Researcher: A tyrosine sits on a loop beside two lysines at this site on our target, a PTS EIIA type-2 domain-containing protein from Leptotrichiaceae.

The target sequence is: MFQKEDIYLDVDAKNYIELFEKMAKVFKEKRYVKETYLKSVLEREKKYPTGFEFDGYNIGLPHTDAEHISVQKIILIRLKNEIEYREVVTNKKIPIKIFIMLLIKNGEDQTTILGKLIEIIGEKEFYRKVSEAKKVEDLKELYE

The starting antibody Fv is: VH: DVQLQESGPSLVKPSQTLSLTCSVTGDPVSKHQSSWIRKFPGNRLEYMGYVNSYGADEYNPSLKSRISITRDTSKNQYYLDLNSVTTEDTATYYCANSGGAYWGQGTLVTVSA VL: DIVLTQSPATLSVTPGNSVSLSCRASQSVYILLHWYQQKSHESPRLLIKYASTLLSGIPSRFRGRGRGTRFRLSINSVETEDFGMYFCQQSLEEIGTFGGGTKLEIK

Co-folded model of the target and the binder:
């Protein structure tokens, strides 16, 4: 599901706008996304929050329409510090430090991939492993 | 705490427009997705649609030709307009915040000649 | 459209006994399935999100499980305040659909 080069640990960002700006710059340099990606994902998150609040942990799943994506990628990000985000069902403010940014090139696949990913992150063991990792190689089972 | 309260007529004649107001207290209406949901006799629920924090709307396809959801941020209210009602629109109407996480008390609207 | 079928339509139970309510989806909704409670003369409230995550303040006797097309809501040792209507809702679509509901009533 993940590739080793798409796992980023201890990213510094003060809010989700800064996080999205930093990652969009990385994705553009890697030619994963089109010029329209940053504006689109910022607008979508504001309209349709992607924060998931599970029992004892939270994960964000920012994504946007496939038309802004050039290469399909699933990007795992752990921040240094929690930032304010909004929960998808209630829109309440929740703190999140682990994000998965979805770059889905084929719109027909987006619902299926998102649904399967939500099932994976709904397992507390996934969060524990990502939270406790000291280096990307500690997450070898995610990319092998 | 966010509180929602529906207001409007309890009786509407067929072919008229049903207009309801949701008054929001405790938070600005512009911060949330503002939804309308109705419960028919027999306890069936129908999600009617919403207007999001940007003012963009999305409607149930079965209602799209005759529904409008709008808001007034200065009054901290949002509204339902349902055109060309029939007796099949008799229901309890709820305003709901954030996709149904927080609901008003509901208002019964009867459509009858 | 995704159809949610709840069963049974009515469930009669003596307080202290445990119950299980069913919701079946016409196609997979993954874990994007939520449970609401509506007591008599009250508005609905969200109990469980993402199939199994209890909202803050909901008693631990409520438990949700399932994924894909089959979901259950369990209430361990039903209390008198638990009687009322229970609805499932899917959010895979932007305008989600509700199940037909299960009425939980005193036996």
């Amino acid at each position: 599901m993940f590739q080793k080069e798409d796992i980023y640990l201890d990213v510094d960002a003060k809010n989700y706008i800064e996080l999205f700006e930093k990652m969009a710059k990385v994705f553009k340099e890697k030619r994963y996304v089109k010029e329209t990606y940053l504006k689109s994902v910022l607008e979508r998150e504001k309209k349709y929050p992607t924060g998931f609040e599970f029992d004892g942990y939270n994960i964000g799943l920012p994504h946007t329409d496939a038309e802004h994506i050039s290469v399909q990628k699933i990007i795992l990000i752990r921040l240094k510090n929690e930032i304010e985000y909004r929960e998808v069902v209630t829109n309440k403010k929740i703190p999140i430090k682990i994000f998965i940014m979805l770059l889905i090139k084929n719109g027909e696949d987006q619902t299926t991939i998102l649904g399967k990913l939500i099932e994976i992150i709904g397992e507390k063991e996934f969060y524990r492993k990502v939270s406790e990792a000291k280096k990307v190689e500690d997450l070898k089972e995610l990319y092998e | 705490d966010v509180q929602l309260q529906e207001s409007g007529p309890s009786l509407v004649k067929p072919s008229q427009t049903l207009s309801l107001t949701c008054s929001v207290t405790g938070d600005p209406v512009s911060k949330h997705q503002s939804s309308w949901i109705r419960k028919f006799p027999g306890n069936r629920l129908e999600y009617m649609g919403y207007v999001n924090s940007y003012g963009a709307d999305e409607y149930n396809p079965s209602l799209k030709s005759r529904i409008s959801i709008t808001r007034d941020t200065s009054k901290n209210q949002y509204y339902l307009d349902l055109n060309s009602v029939t007796t099949e629109d008799t229901a309890t109407y709820y305003c709901a915040n954030s996709g149904g996480a927080y609901w008003g008390q509901g208002t019964l609207v009867t459509v009858s000649a | 459209d995704i159809v949610l079928t709840q069963s049974p339509a009515t469930l009669s139970v003596t307080p202290g006994n445990s119950v299980s309510l069913s919701c079946r989806a016409s196609q997979s909704v993954y874990i994007l399935l939520h449970w609401y409670q509506q007591k008599s003369h009250e508005s609905p409230r969200l109990l469980i999100k993402y199939a199994s995550t209890l909202l803050s303040g909901i008693p631990s006797r409520f438990r949700g499980r399932g994924r894909g097309t089959r979901f259950r809501l369990s209430i361990n040792s039903v209390e008198t305040e638990d009687f009322g209507m229970y609805f499932c809702q899917q959010s895979l679509e932007e305008i989600g659909t509700f199940g037909g509901g299960t009425k939980l009533e005193i036996k």

Modeller: That is Y48. Target residues go unprefixed, while H: and L: mark the binder's heavy and light chains, each numbered sequentially. All structures and outcomes here are computed predictions, unverified by measurement.

Researcher: Will A to S at position H:101 and Y to I at L:50 let the binder engage more strongly?

Modeller: No, far less strongly, the prediction says. In the parent, our best design so far, H:A101 touches T90, while L:Y50 lies against F52, F54, V88 and V89 and hydrogen-bonds to E87 and the E53 backbone. The variant has no reliable placement.

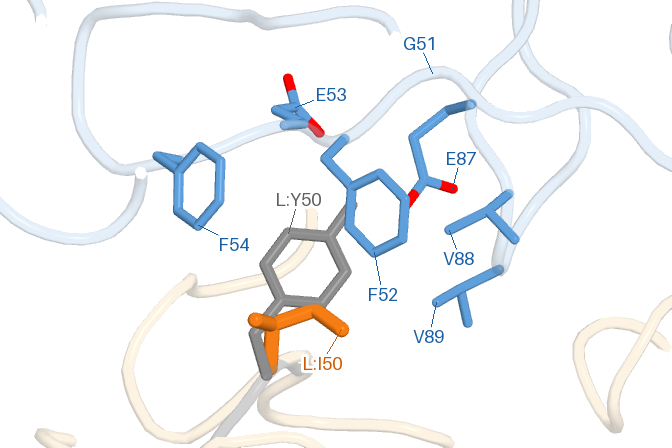
Y to I at L:50 near F52 and E87, with the old side chain gray, the new orange and target residues blue. Here and below, any dashes link polar atoms that lie close in one sampled model; the discussion ignores those that don't recur across predictions.

Researcher: Gain, loss or no change from Y to I at position L:50 with T to F at L:53?

Modeller: A large predicted loss. Both original residues touch F54, and the variant's pose is uncertain. Losing the L:50 ring is the shared suspect.

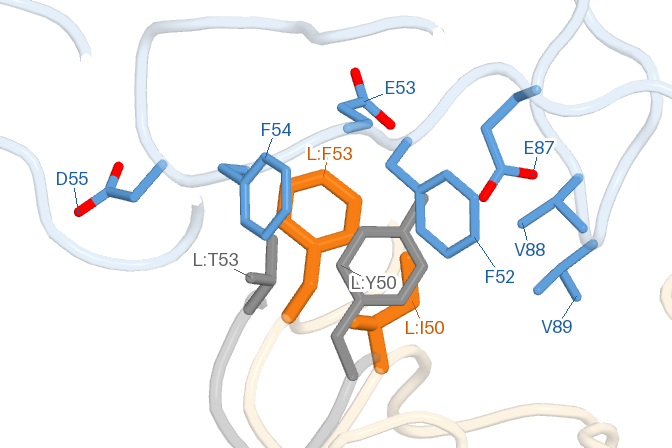
Y to I at L:50 and T to F at L:53, near F52 and F54.

Researcher: Is S to K at position H:53 with E to D at L:94 an upgrade or a downgrade?

Modeller: A steep predicted downgrade, with no dependable pose. The originals only graze K46 and Y48 respectively, so their contacts explain little.

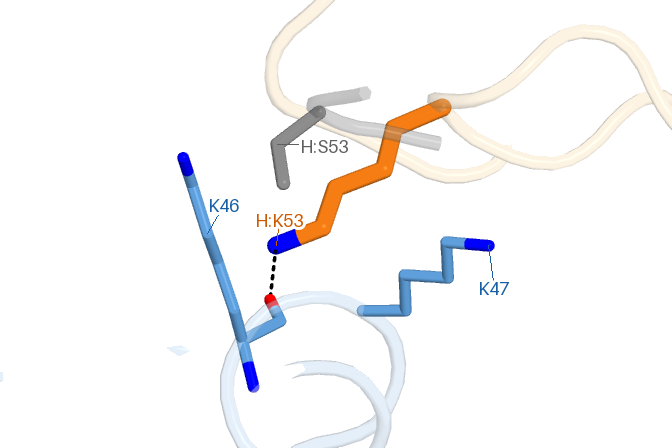
S to K at H:53, near K46 and K47.

Researcher: What would you anticipate from S to I at position H:98, Y to S at H:102 and Y to A at L:50?

Modeller: A sharp decline in modelled binding, without a convincing pose. This step removes both the L:50 ring and the H:S98 hydroxyl that bonds to the T90 backbone.

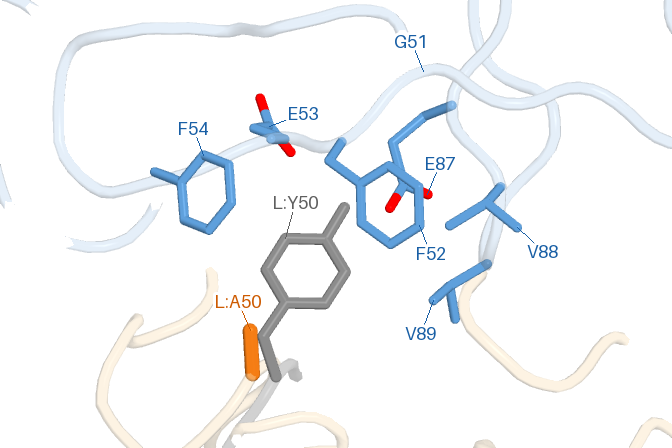
Y to A at L:50, near F52 and V88.

Researcher: What's the likely effect of Y to I at position H:54, I to F at L:31 and K to L at L:49?

Modeller: Likely a large loss, with placement unresolved. H:Y54 originally meets K46 and K47, and L:I31 meets I118 and E119. Leucine also cannot replace L:K49's salt bridges to E53 and E87.

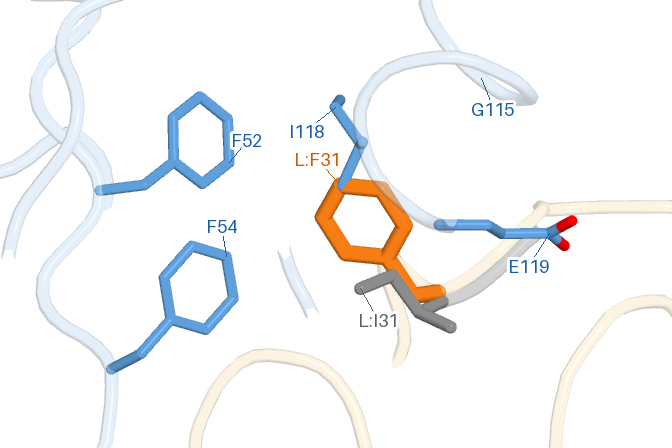
I to F at L:31, laid onto the parent's pose near I118 and E119.

Researcher: Will Q to Y at position H:33, Y to F at H:54 and S to G at H:98 strengthen engagement?

Modeller: No, it is predicted to weaken greatly. H:F54 retains K46 and K47, but H:Y33 only brushes the target. Glycine forfeits the T90 hydrogen bond, a possible cost despite a new salt bridge from L:R67 to E123.

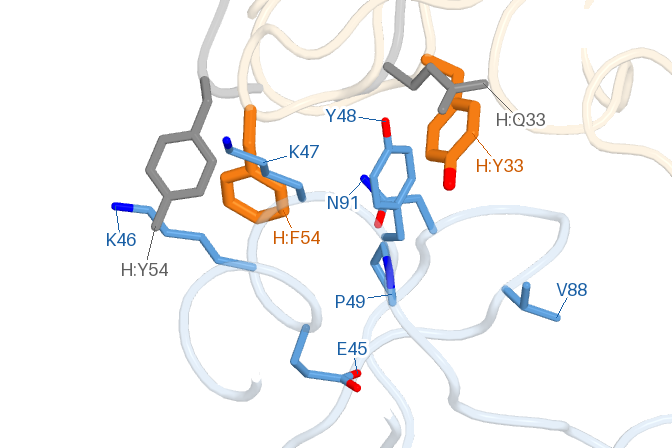
Y to F at H:54 and Q to Y at H:33, near K47 and Y48.

Researcher: Gain, loss or no change from N to D at position H:52, G to Q at H:99 and Y to F at L:50?

Modeller: A predicted gain, making this the parent. H:52 trades contact with K47 for packing and a hydrogen bond with Y48, whose hydroxyl suits a carboxylate, and H:S53 bonds to the K47 backbone. L:F50 loses tyrosine's hydrogen bonds but stays against nonpolar F52, V88 and V89. H:Q99 just skims those valines. No substitution earns the credit alone.

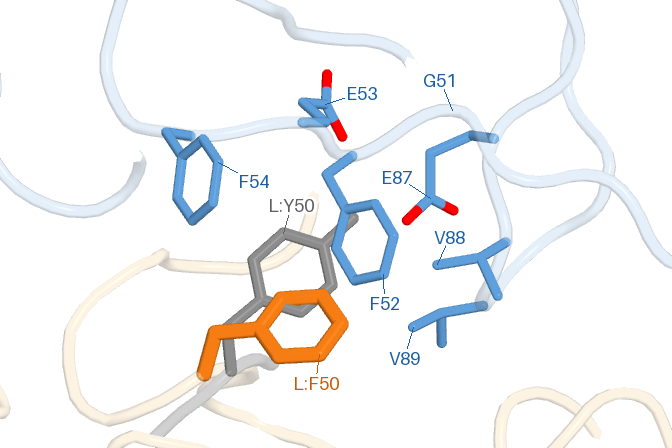
Y to F at L:50, near F52, V88 and V89.

Researcher: Is D to N at position H:52, with Y to K at L:30 and L to V at L:32, an upgrade or a downgrade?

Modeller: A major computed downgrade, lacking a trustworthy pose. It may weaken both the Y48 bond and the helix packing, where L:Y30 covers G115, K116 and E119 and L:L32 meets I118.

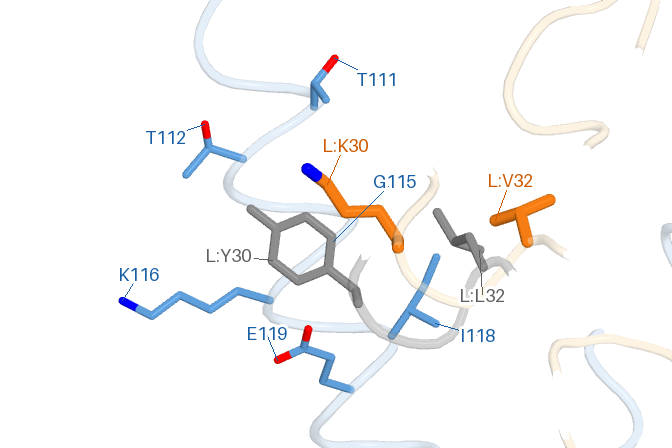
Y to K at L:30 and L to V at L:32, near G115 and I118.

Researcher: What do you expect from Y to P at position H:54, I to M at L:31 and T to I at L:53?

Modeller: A steep predicted decline, with no settled placement. Proline removes the ring against K47 and Y48 and may distort the loop, while the other substitutions alter side chains touching I118 and F54.

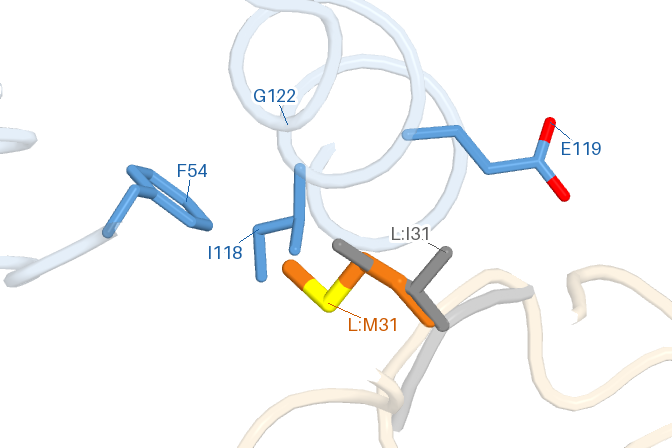
I to M at L:31, overlaid on the parent's pose near I118 and E119.

Researcher: What's the likely effect of D to G at position H:52, Y to F at L:30 and I to K at L:31?

Modeller: Likely a heavy loss. The pose is unclear, but glycine lacks the side chain that bonds to Y48, and lysine would bring charge beside nonpolar I118.

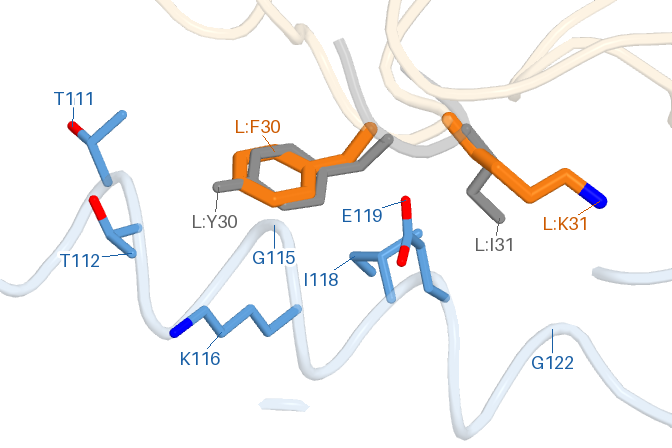
Y to F at L:30 and I to K at L:31, near I118 and E119.

Researcher: Will V to I at position H:29, S to G at H:98 and F to Y at L:50 tighten binding?

Modeller: No, predicted binding is much weaker. L:Y50 regains its hydrogen bonds, but the binder shifts, losing those from H:D52 to Y48 and H:S53 to K47, perhaps a poor trade. H:29 and H:98 make little or no contact either way.

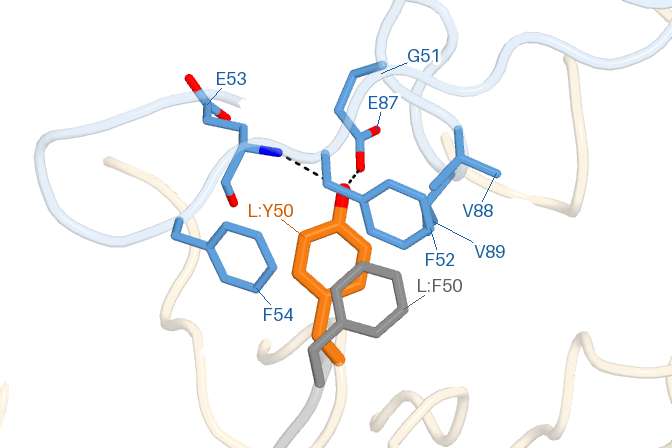
F to Y at L:50, near E53 and E87.

Researcher: Gain, loss or no change from E to V at position H:58, F to Y at L:50 and L to Y at L:92?

Modeller: A predicted loss. L:Y50 again bonds to E87 and the E53 backbone, but the binder sits differently and L:92 loses T111. H:58 stays out of steady contact. Extra hydrogen bonds need not improve the whole interface.

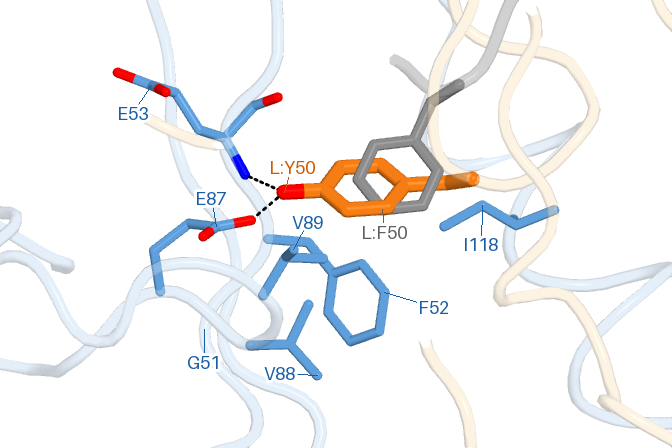
F to Y at L:50, near F52, E53 and E87.

Researcher: Is S to N at position H:98 with I to V at L:31 an upgrade or a downgrade?

Modeller: A large modelled downgrade. Valine keeps isoleucine's contacts with I118 and E119, and H:98 remains peripheral. H:H32 gains N91, but H:Y102 loses a hydrogen bond to the T90 backbone, which may matter more.

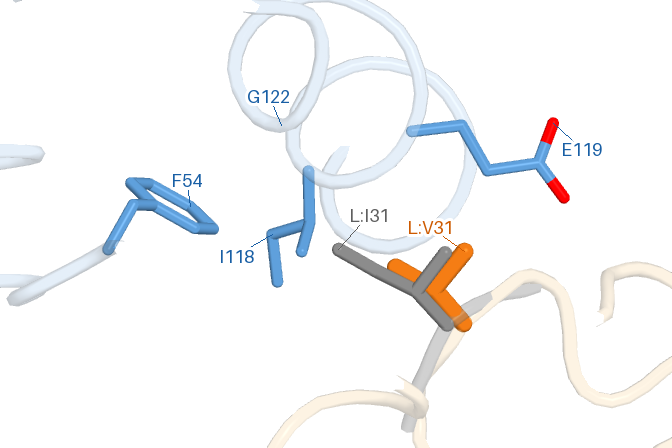
I to V at L:31, near I118 and E119.

Researcher: What would you anticipate from S to W at position H:53 and Y to S at L:30?

Modeller: A severe predicted decline, leaving the pose in doubt. Tryptophan may crowd the spot where serine bonds to the K47 backbone, while L:30 gives up its ring against the helix.

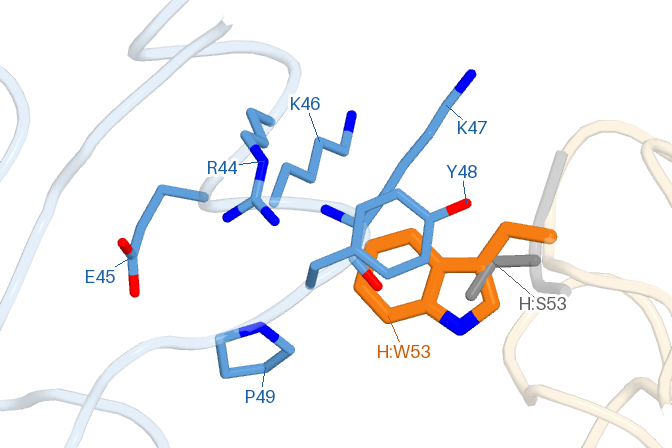
S to W at H:53, laid onto the parent's pose near K47 and Y48.

Researcher: What's the likely effect of I to N at position L:31 and F to W at L:50?

Modeller: Likely a large loss, with no credible placement. Polar asparagine may suit I118 poorly, and tryptophan may be too bulky beside F52, V88 and V89.

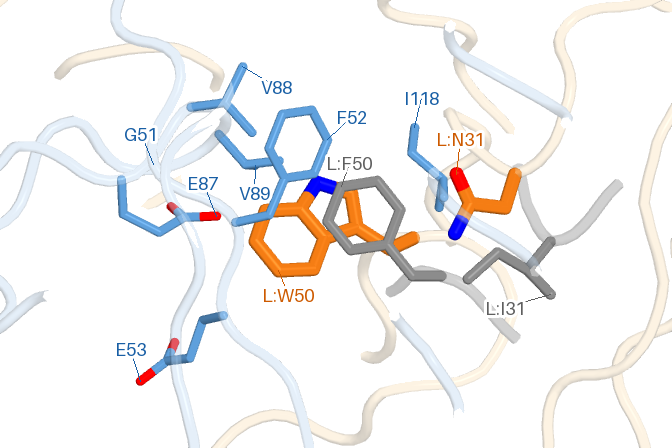
F to W at L:50 and I to N at L:31, near F52 and I118.

Researcher: Will K to R at position H:31, H to G at H:32 and E to L at L:93 strengthen engagement?

Modeller: Yes, in the prediction, and all three carry forward. Where lysine grazes N91, H:R31 rests against it and hydrogen-bonds to the K46 backbone. H:32, previously without steady contact, bonds backbone to backbone with K47, perhaps because glycine allows a closer approach. H:S53 loses its K47 bond, L:R67 gains a salt bridge to E119, and L:93 still makes no lasting contact.

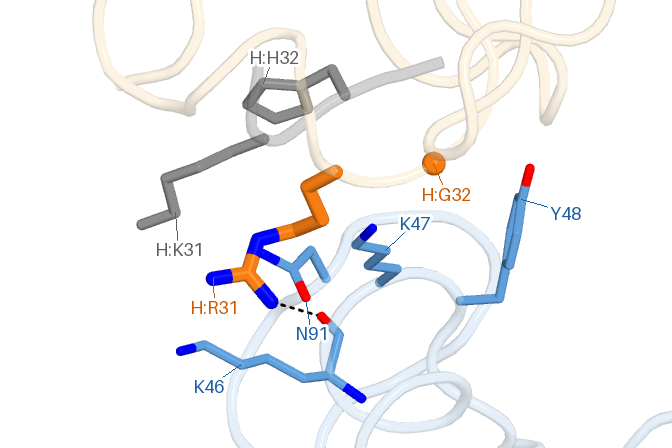
K to R at H:31 and H to G at H:32, near K46, K47 and N91.

Researcher: Gain, loss or no change from L to M at position L:55 and L to Y at L:92?

Modeller: A predicted gain, and both are kept. Flexible, nonpolar L:M55 reaches V89, where leucine has no steady contact. L:Y92 retains T111 and adds packing and a hydrogen bond with T112, while L:K49 settles against E53. The same tyrosine appears in an earlier losing step, so its value probably depends on the pose.

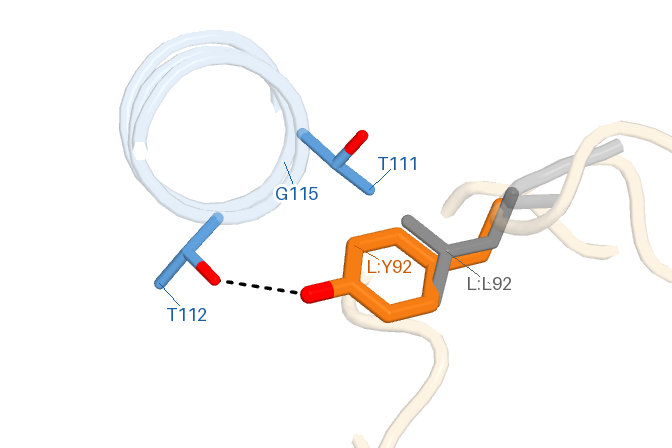
L to Y at L:92, near T111 and T112.

Researcher: Which design comes out best?

Modeller: That one, predicted to be far better than the start, with a confidently modelled interface.

Its sequence is: VH: DVQLQESGPSLVKPSQTLSLTCSVTGDPVSRGQSSWIRKFPGNRLEYMGYVDSYGADEYNPSLKSRISITRDTSKNQYYLDLNSVTTEDTATYYCANSQGAYWGQGTLVTVSA VL: DIVLTQSPATLSVTPGNSVSLSCRASQSVYILLHWYQQKSHESPRLLIKFASTLMSGIPSRFRGRGRGTRFRLSINSVETEDFGMYFCQQSYLEIGTFGGGTKLEIK

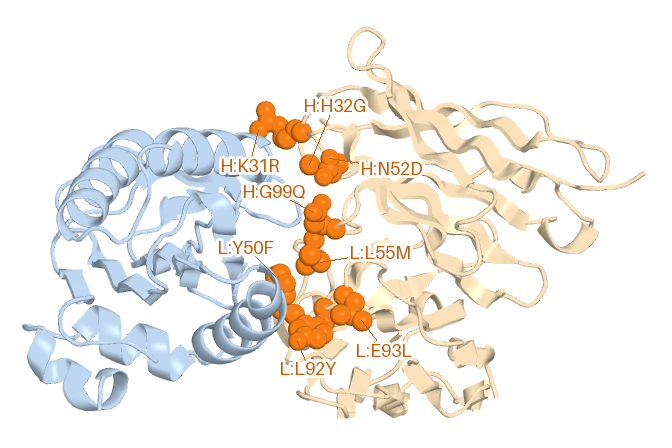
The final complex, with the target pale blue, the binder pale orange and side chains differing from the start as orange spheres.

Researcher: What does this target want from a binder?

Modeller: The predictions favor phenylalanine at L:50 against F52, F54, V88 and V89, with methionine at L:55 alongside. Around K46, K47 and Y48, they favor hydrogen bonds from H:R31, H:G32, H:D52 and H:S53, plus a ring at H:54. The helix takes an aromatic at L:30, aliphatic side chains at L:31 and L:32, and tyrosine at L:92. Positive L:K49 and L:R67 pair with glutamates, and H:Y102 bonds to the T90 backbone.

They disfavor aliphatic or oversized residues at L:50, bulk at H:53, and replacing L:Y30, L:I31 or H:S98. Every step combines substitutions, so each of these preferences remains an inference.